Side-chain replacements in a minibinder directed at VraR

The target is the response regulator protein VraR from Actinomycetes, or possibly one domain of it: MSAEASLAAGARTRPELLEGLTEREVEVLARVAVGEANAEIGVSLHLSTATARTYVSRLLHKLGARDRSQLVILDYESGLVSPGGAEPS

The starting binder has 65 residues: SPEDERLAAAIFAQILREAERDGPGSLADVRRLVEDAKERLSPAQRAVVDRKQERFVREYERRRQ

Here is the predicted structure of the unmutated complex.
Amino acid sequence: MSAEASLAAGARTRPELLEGLTEREVEVLARVAVGEANAEIGVSLHLSTATARTYVSRLLHKLGARDRSQLVILDYESGLVSPGGAEPS
Amino acid sequence: SPEDERLAAAIFAQILREAERDGPGSLADVRRLVEDAKERLSPAQRAVVDRKQERFVREYERRRQ
Repeated sequence: MSAEASLAAGARTRPELLEGLTEREVEVLARVAVGEANAEIGVSLHLSTATARTYVSRLLHKLGARDRSQLVILDYESGLVSPGGAEPS
Repeated sequence: SPEDERLAAAIFAQILREAERDGPGSLADVRRLVEDAKERLSPAQRAVVDRKQERFVREYERRRQ
């Protein structure tokens, strides 16, 4: 996506939050925001539930989040996902 | 705002899923997770989450009574 489009929408977003994350960690973070539990994340990314939990714990540490609900908020703050993208109307 | 409601719904859905993992989940776990989320929420987002939490607690207590 172009930097210009991100700038217009990203005036309230903090994409720098993603800079310290691996590609796999970004994938896990996005799935947390859409409500996937560790087992579901494991299926989607071909990981065990325990491995998915480890990725979530690493995200908590890297992003300074106390729990998964804060990860959801940080996910939205970073601009990685938009609100309601996974919800049916 | 519609965005605030969507974010709050996503947050509470995550909290519910986590509380259900260990069985019915304790009310204390749900309350703790909601309080953590509120640290990062606007007043409008908090109000939506509070309403969802109150509905969940009421239904949970009915089932466990």

The site combines a hydrophobic helical surface on the target (V72, I73, Y76) with a polar stretch (R66 to Q70) and a loop around G35. Helix 1 of the starting binder runs across all of these, while helix 2 and the loop after it meet target R66, D67, Q70 and I73. Every structure and every effect on binding described here comes from computation rather than experiment. Each design is made from, and compared with, the current lead, initially the starting binder.

(1) The L7R+R17D variant shows poorer predicted binding. In helix 1 of the lead, L7 rests against target Y76, while R17 hydrogen-bonds to the backbone of target G35 and forms a salt bridge with target E40. The variant cannot be placed reliably on the target. Either a charge on the hydrophobic surface or an acid facing E40 could be responsible.

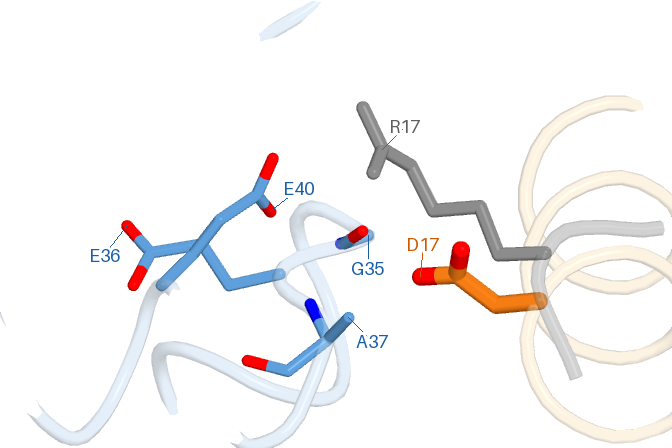
R17D near target G35 and E40, with the variant laid onto the earlier pose; old side chains are gray, new ones orange and target residues blue. Here and below, any dashes link polar atoms that lie close in one sampled model; the discussion ignores those that don't recur across predictions.

(2) Predicted affinity decreases following Q14E+L33Y. Binder Q14 hydrogen-bonds to target R68 and lies against V72, and L33, in helix 2, touches target D67. Glutamate lacks the amide's hydrogen-bond donor and tyrosine adds bulk, but with no dependable model of the complex, neither can be singled out.

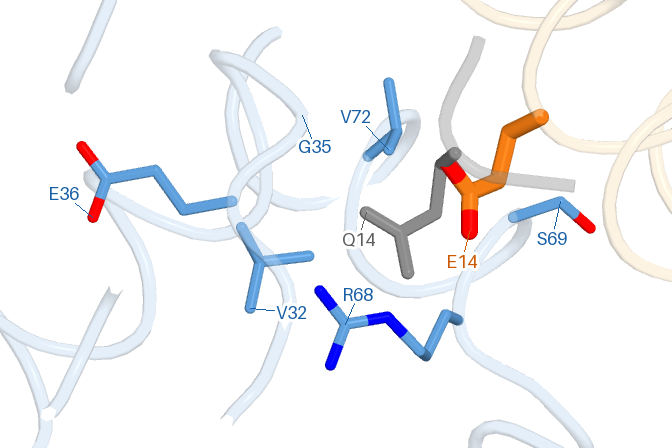
Q14E among target V32, G35, E36, R68, S69 and V72.

(3) R17Q is likely to be beneficial for binding. Glutamine gives up the salt bridge with target E40, keeps the hydrogen bond to the G35 backbone and adds contact with A37. Binder A10 now reaches target V34, and Q14 meets target G35 and bonds to the E36 backbone, although binder R6, D36 and E39 lose contacts. The shorter, neutral side chain may let helix 1 settle closer to the target loop. This design becomes the current lead.

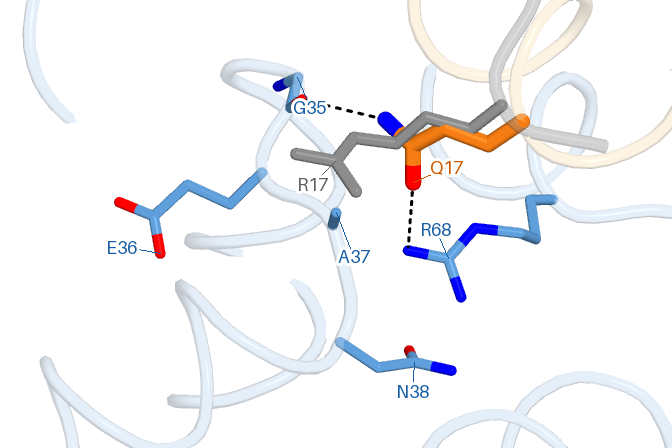
R17Q beside target G35, A37 and N38, with the old binder laid onto the new pose.

(4) The computed outcome of R21D is no real change in binding. Binder R21, further along helix 1, has no persistent partner, and the aspartate only grazes target N38 and R68. Binder D36 meanwhile loses its backbone hydrogen bond to target Q70. The acid seems too loosely engaged here to matter, and the lead is retained.

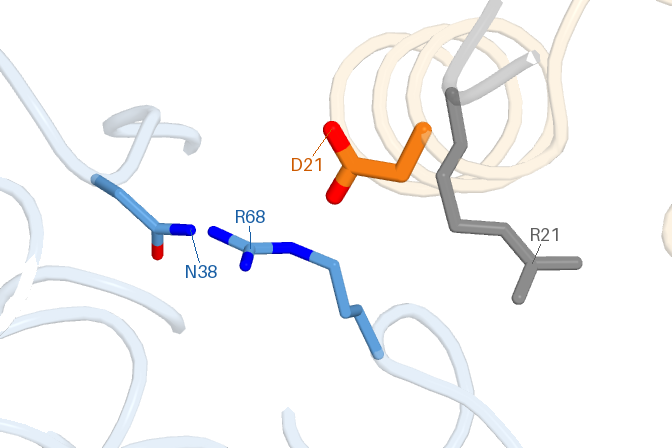
R21D with target N38 and R68.

(5) The D36Y variant shows poorer modelled binding. Binder D36, in helix 2, sits close to the like charge of target D67. Tyrosine removes that pairing, lies against target R66 and preserves the backbone bond to Q70. However, binder A10 and Q14 lose their contacts with target V34 and G35, suggesting that the ring disturbs the seating of helix 1.

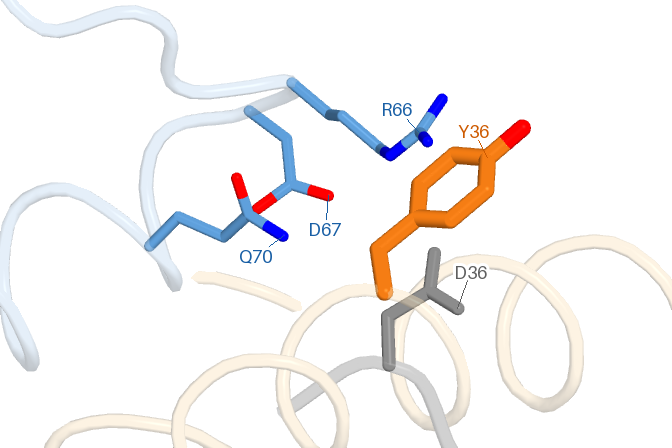
D36Y with target R66, D67 and Q70.

(6) Predicted affinity increases following I11V+R21D. In helix 1, valine touches target V72 and I73 just as isoleucine does, and D21 now forms a salt bridge with target R68. Binder A13 also gains contact with target G35, Q17 with R68, and R40 a hydrogen bond to Q70. Since R21D alone is neutral, the smaller residue at position 11 plausibly allows a fit in which the aspartate can engage, though I11V is not tested alone. Both replacements pass into the current lead.

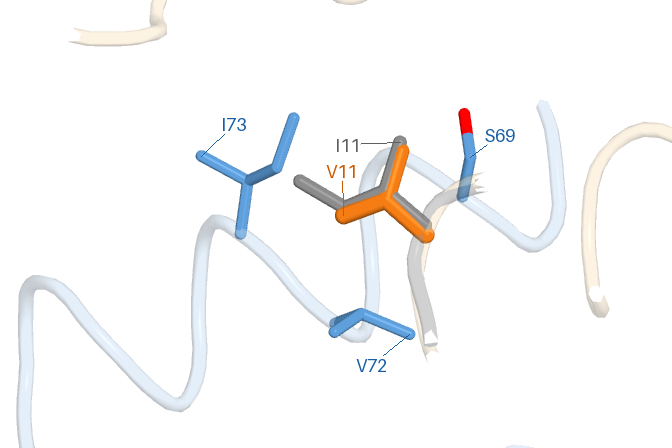
I11V with target S69, V72 and I73.

(7) D36Y, applied to this new lead, is likely to be detrimental to binding. Like the aspartate, tyrosine lies against target R66, and it adds a hydrogen bond there, but binder A13 loses touch with target G35. On both backgrounds, a local gain in helix 2 thus comes with less contact at the target loop, which may be the greater cost.

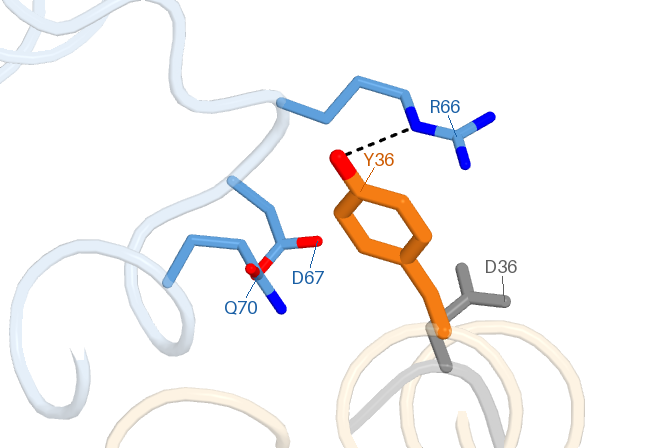
D36Y in the later background, with target R66, D67 and Q70.

(8) The outcome of L41V is a large predicted loss of binding. Binder L41, in the loop after helix 2, packs against target I73, which the shorter valine scarcely reaches. Binder V11 also loses I73, and Q14 loses target S69. Leucine's reach appears to support the packing around this hydrophobic residue.

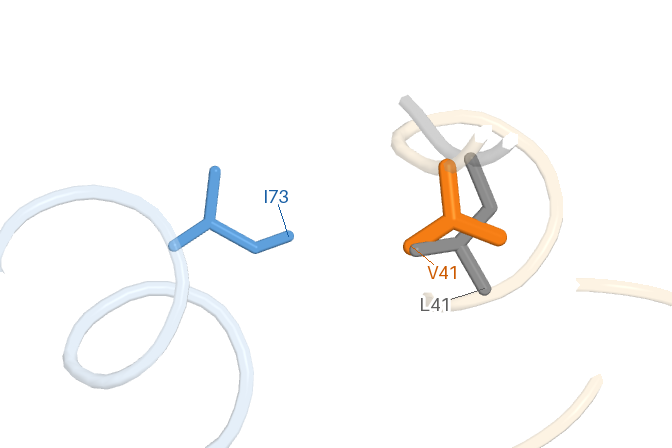
L41V with target I73.

(9) The E18L+R40Y variant shows much poorer predicted binding. In helix 1, leucine stays against target D67 and R68 but cannot make the hydrogen bond from E18 to the R68 backbone. In helix 2, tyrosine keeps contact with target I73 and bonds to D67, S69 and the Q70 backbone, but forfeits the salt bridge from R40 to target E77. Binder Q14 also loses target V72. The new bonds evidently do not compensate, although this design cannot apportion the loss.

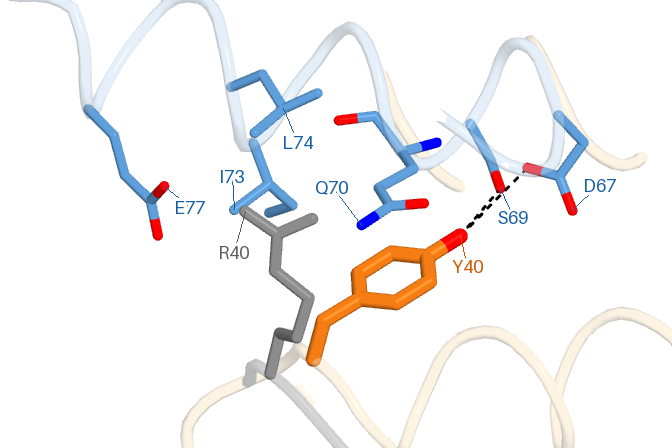
R40Y with target D67, S69, Q70, I73, L74 and E77.

(10) Computed affinity decreases following V11M. Methionine touches the same target residues as valine, V72 and I73, while binder Q14 loses contact with target S69. The contacts explain little, but a longer side chain may hold helix 1 slightly off the surface.

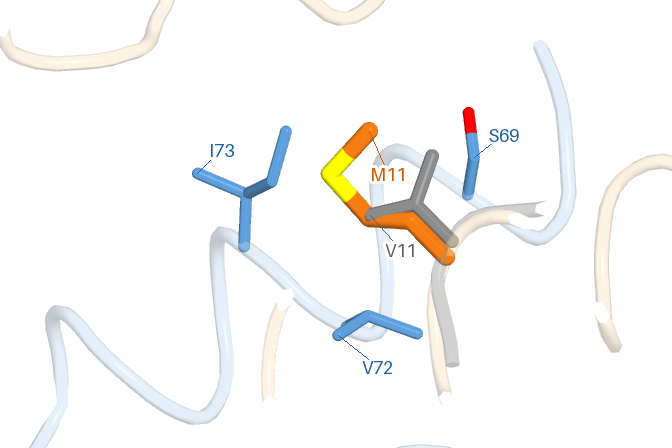
V11M with target S69, V72 and I73.

(11) D21E+L41M is likely to be strongly detrimental to binding. Glutamate exchanges the salt bridge with target R68 for a hydrogen bond to N38, and methionine makes only marginal contact with target I73. Binder A10, A13 and Q14 lose target V34, G35 and V32, respectively, while R6 gains P83 and G84, suggesting that helix 1 shifts. Both replacements preserve chemical class and alter shape, and either could account for the result.

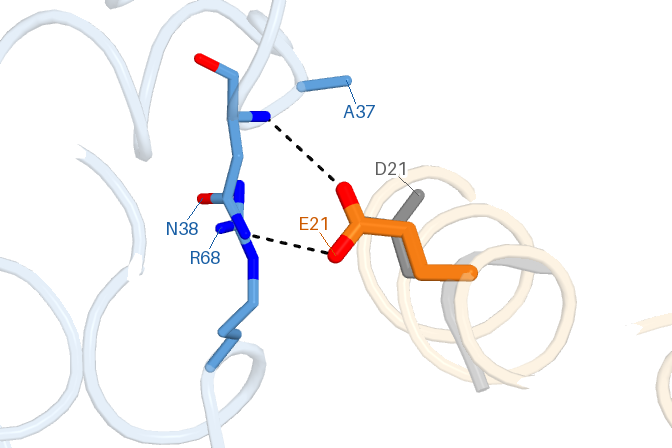
D21E with target A37, N38 and R68, with the old binder laid onto the new pose.

(12) The modelled outcome of E18L alone is a large loss of binding. Binder E18 lies against target D67 and R68 and accepts a hydrogen bond from the R68 backbone; with leucine, no credible bound arrangement emerges. A nonpolar side chain would leave that backbone group without its partner. This replacement could suffice to explain design 9, leaving the effect of R40Y unresolved.

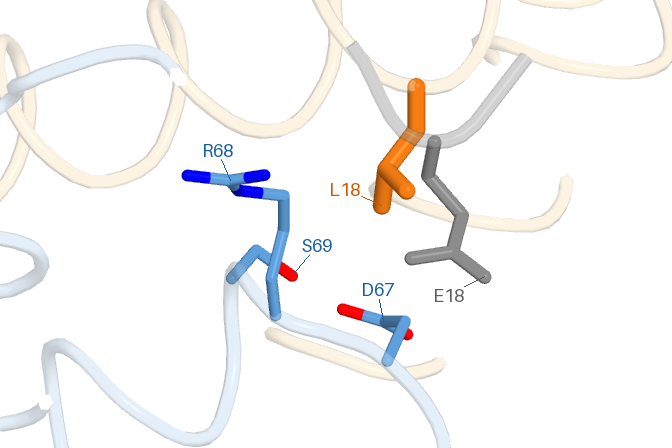
E18L with target D67, R68 and S69.

(13) The D21K+L33H variant shows poorer predicted binding. Lysine loses the salt bridge with target R68 and finds no lasting partner, whereas histidine keeps contact with target D67 and adds a hydrogen bond to it. Binder Q17 also loses target R68, and R40 its bond to Q70. Charge reversal beside an arginine is a plausible cause, but the histidine may contribute.

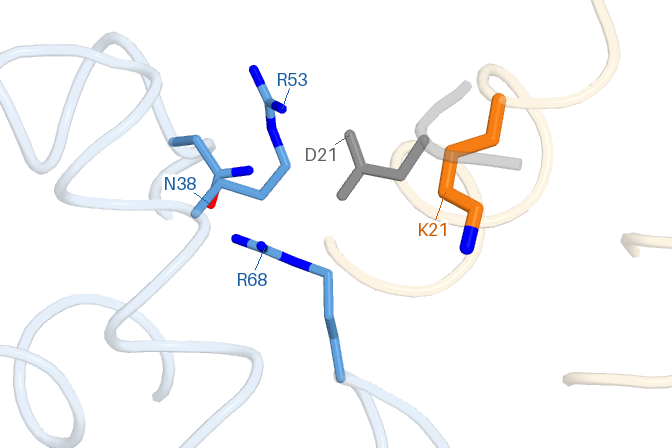
D21K with target N38, R53 and R68.

(14) Predicted affinity decreases sharply following L33E. Where binder L33 rests against target D67, glutamate brings one carboxylate close to another. No other contact changes, so repulsion and the loss of leucine's packing are the likely explanation.

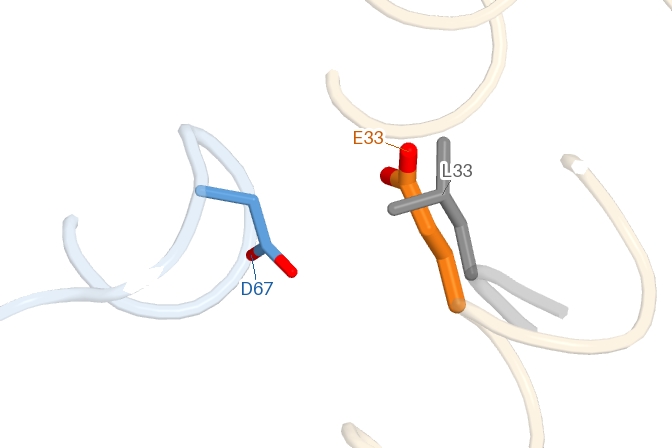
L33E with target D67.

(15) L7F is likely to be beneficial for binding. Leucine reaches only target Y76, whereas phenylalanine spans V72, I73 and Y76. Binder V11 loses I73, but D21 gains a hydrogen bond to target N38. The broad, nonpolar ring appears to cover the hydrophobic surface more fully, and this design becomes the current lead.

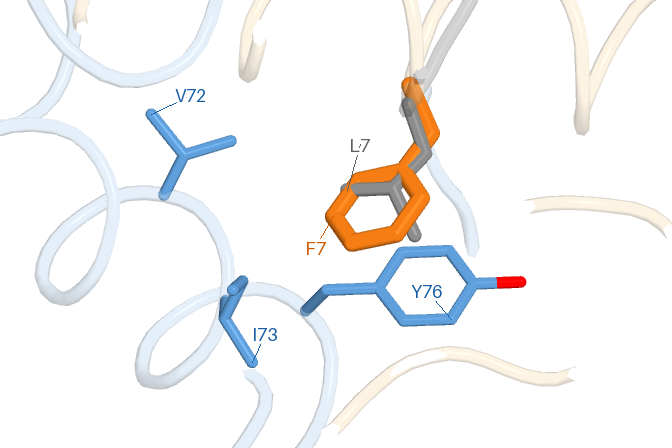
L7F with target V72, I73 and Y76.

(16) The outcome of F7Y+L33R is a large predicted loss of binding. Binder F7 covers target V72, I73 and Y76, and L33 touches target D67; the variant has no reliable pose. The hydroxyl may suit the hydrophobic surface poorly, or arginine may not fit despite its complementary charge.

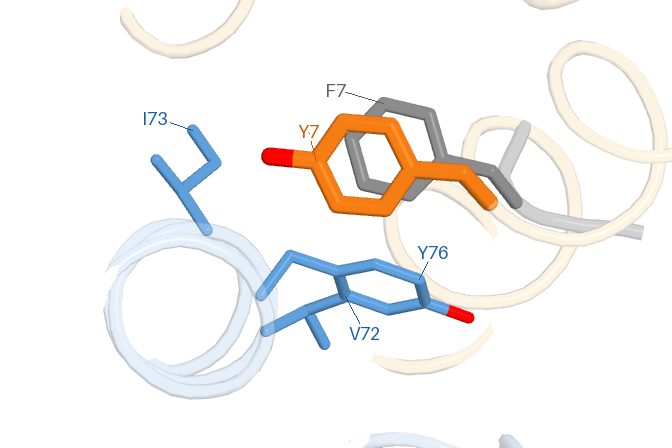
F7Y with target V72, I73 and Y76.

(17) The F7N+A10G variant shows much poorer computed binding. Asparagine puts a small polar group where the ring covers target V72, I73 and Y76. Glycine removes the methyl group that touches target V34 and may also destabilize helix 1. The complex cannot be modelled with confidence, and the two effects remain inseparable.

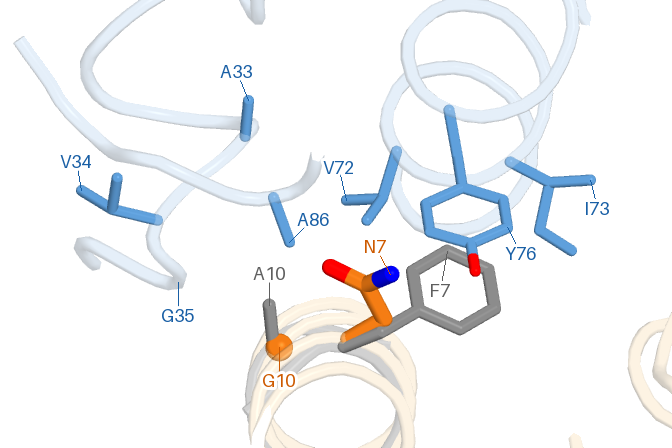
F7N+A10G with target V34, V72, I73 and Y76, the variant laid onto the earlier pose.

(18) Predicted affinity is maintained following E54A. Binder position 54 lies in helix 3, and neither side chain makes sustained contact with the target, consistent with a position outside the interface. The lead is retained.

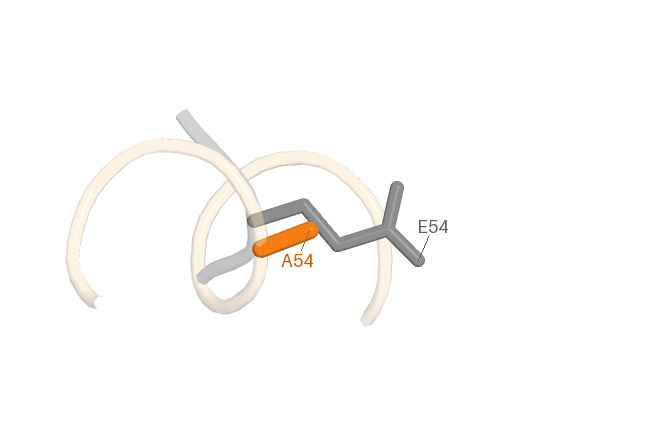
E54A, with no target residue close enough to be drawn.

The best design overall is design 15, which carries L7F+I11V+R17Q+R21D. It is predicted to bind far better than the starting binder, with a confidently modelled interface: SPEDERFAAAVFAQILQEAEDDGPGSLADVRRLVEDAKERLSPAQRAVVDRKQERFVREYERRRQ

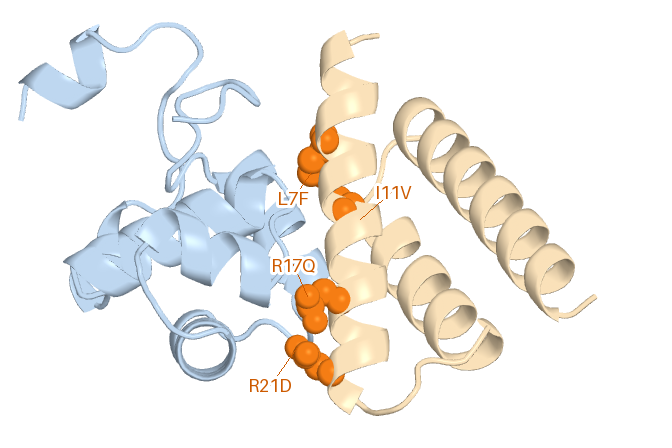
The final complex, with the target pale blue, the binder pale orange and side chains that differ from the start shown as orange spheres.

Against this target, the predictions favor a closely seated helix 1 with hydrophobic side chains on the V72, I73 and Y76 surface: phenylalanine at binder position 7, a compact valine at 11, and leucine at 41 reaching in from the loop. Binder A10 and A13 lie against target V34 and G35. Further along, the preference is for polar side chains that bond to the target backbone, with Q14 meeting V32 and E36, Q17 meeting N38, and E18 meeting R68. An aspartate at binder position 21, favored in combination with V11, pairs with target R53 and R68. In helix 2, the best design keeps L33 against target D67 and R40 paired with target E77.

The predictions argue against leucine at binder position 18, valine at 41, methionine at 11, tyrosine at 36 and glutamate at 33. Polar or charged residues at position 7 also look unfavorable, although they appear only alongside other replacements. An added hydrogen bond is no guarantee of better predicted binding, particularly when helix 1 loses contact with the target loop around G35.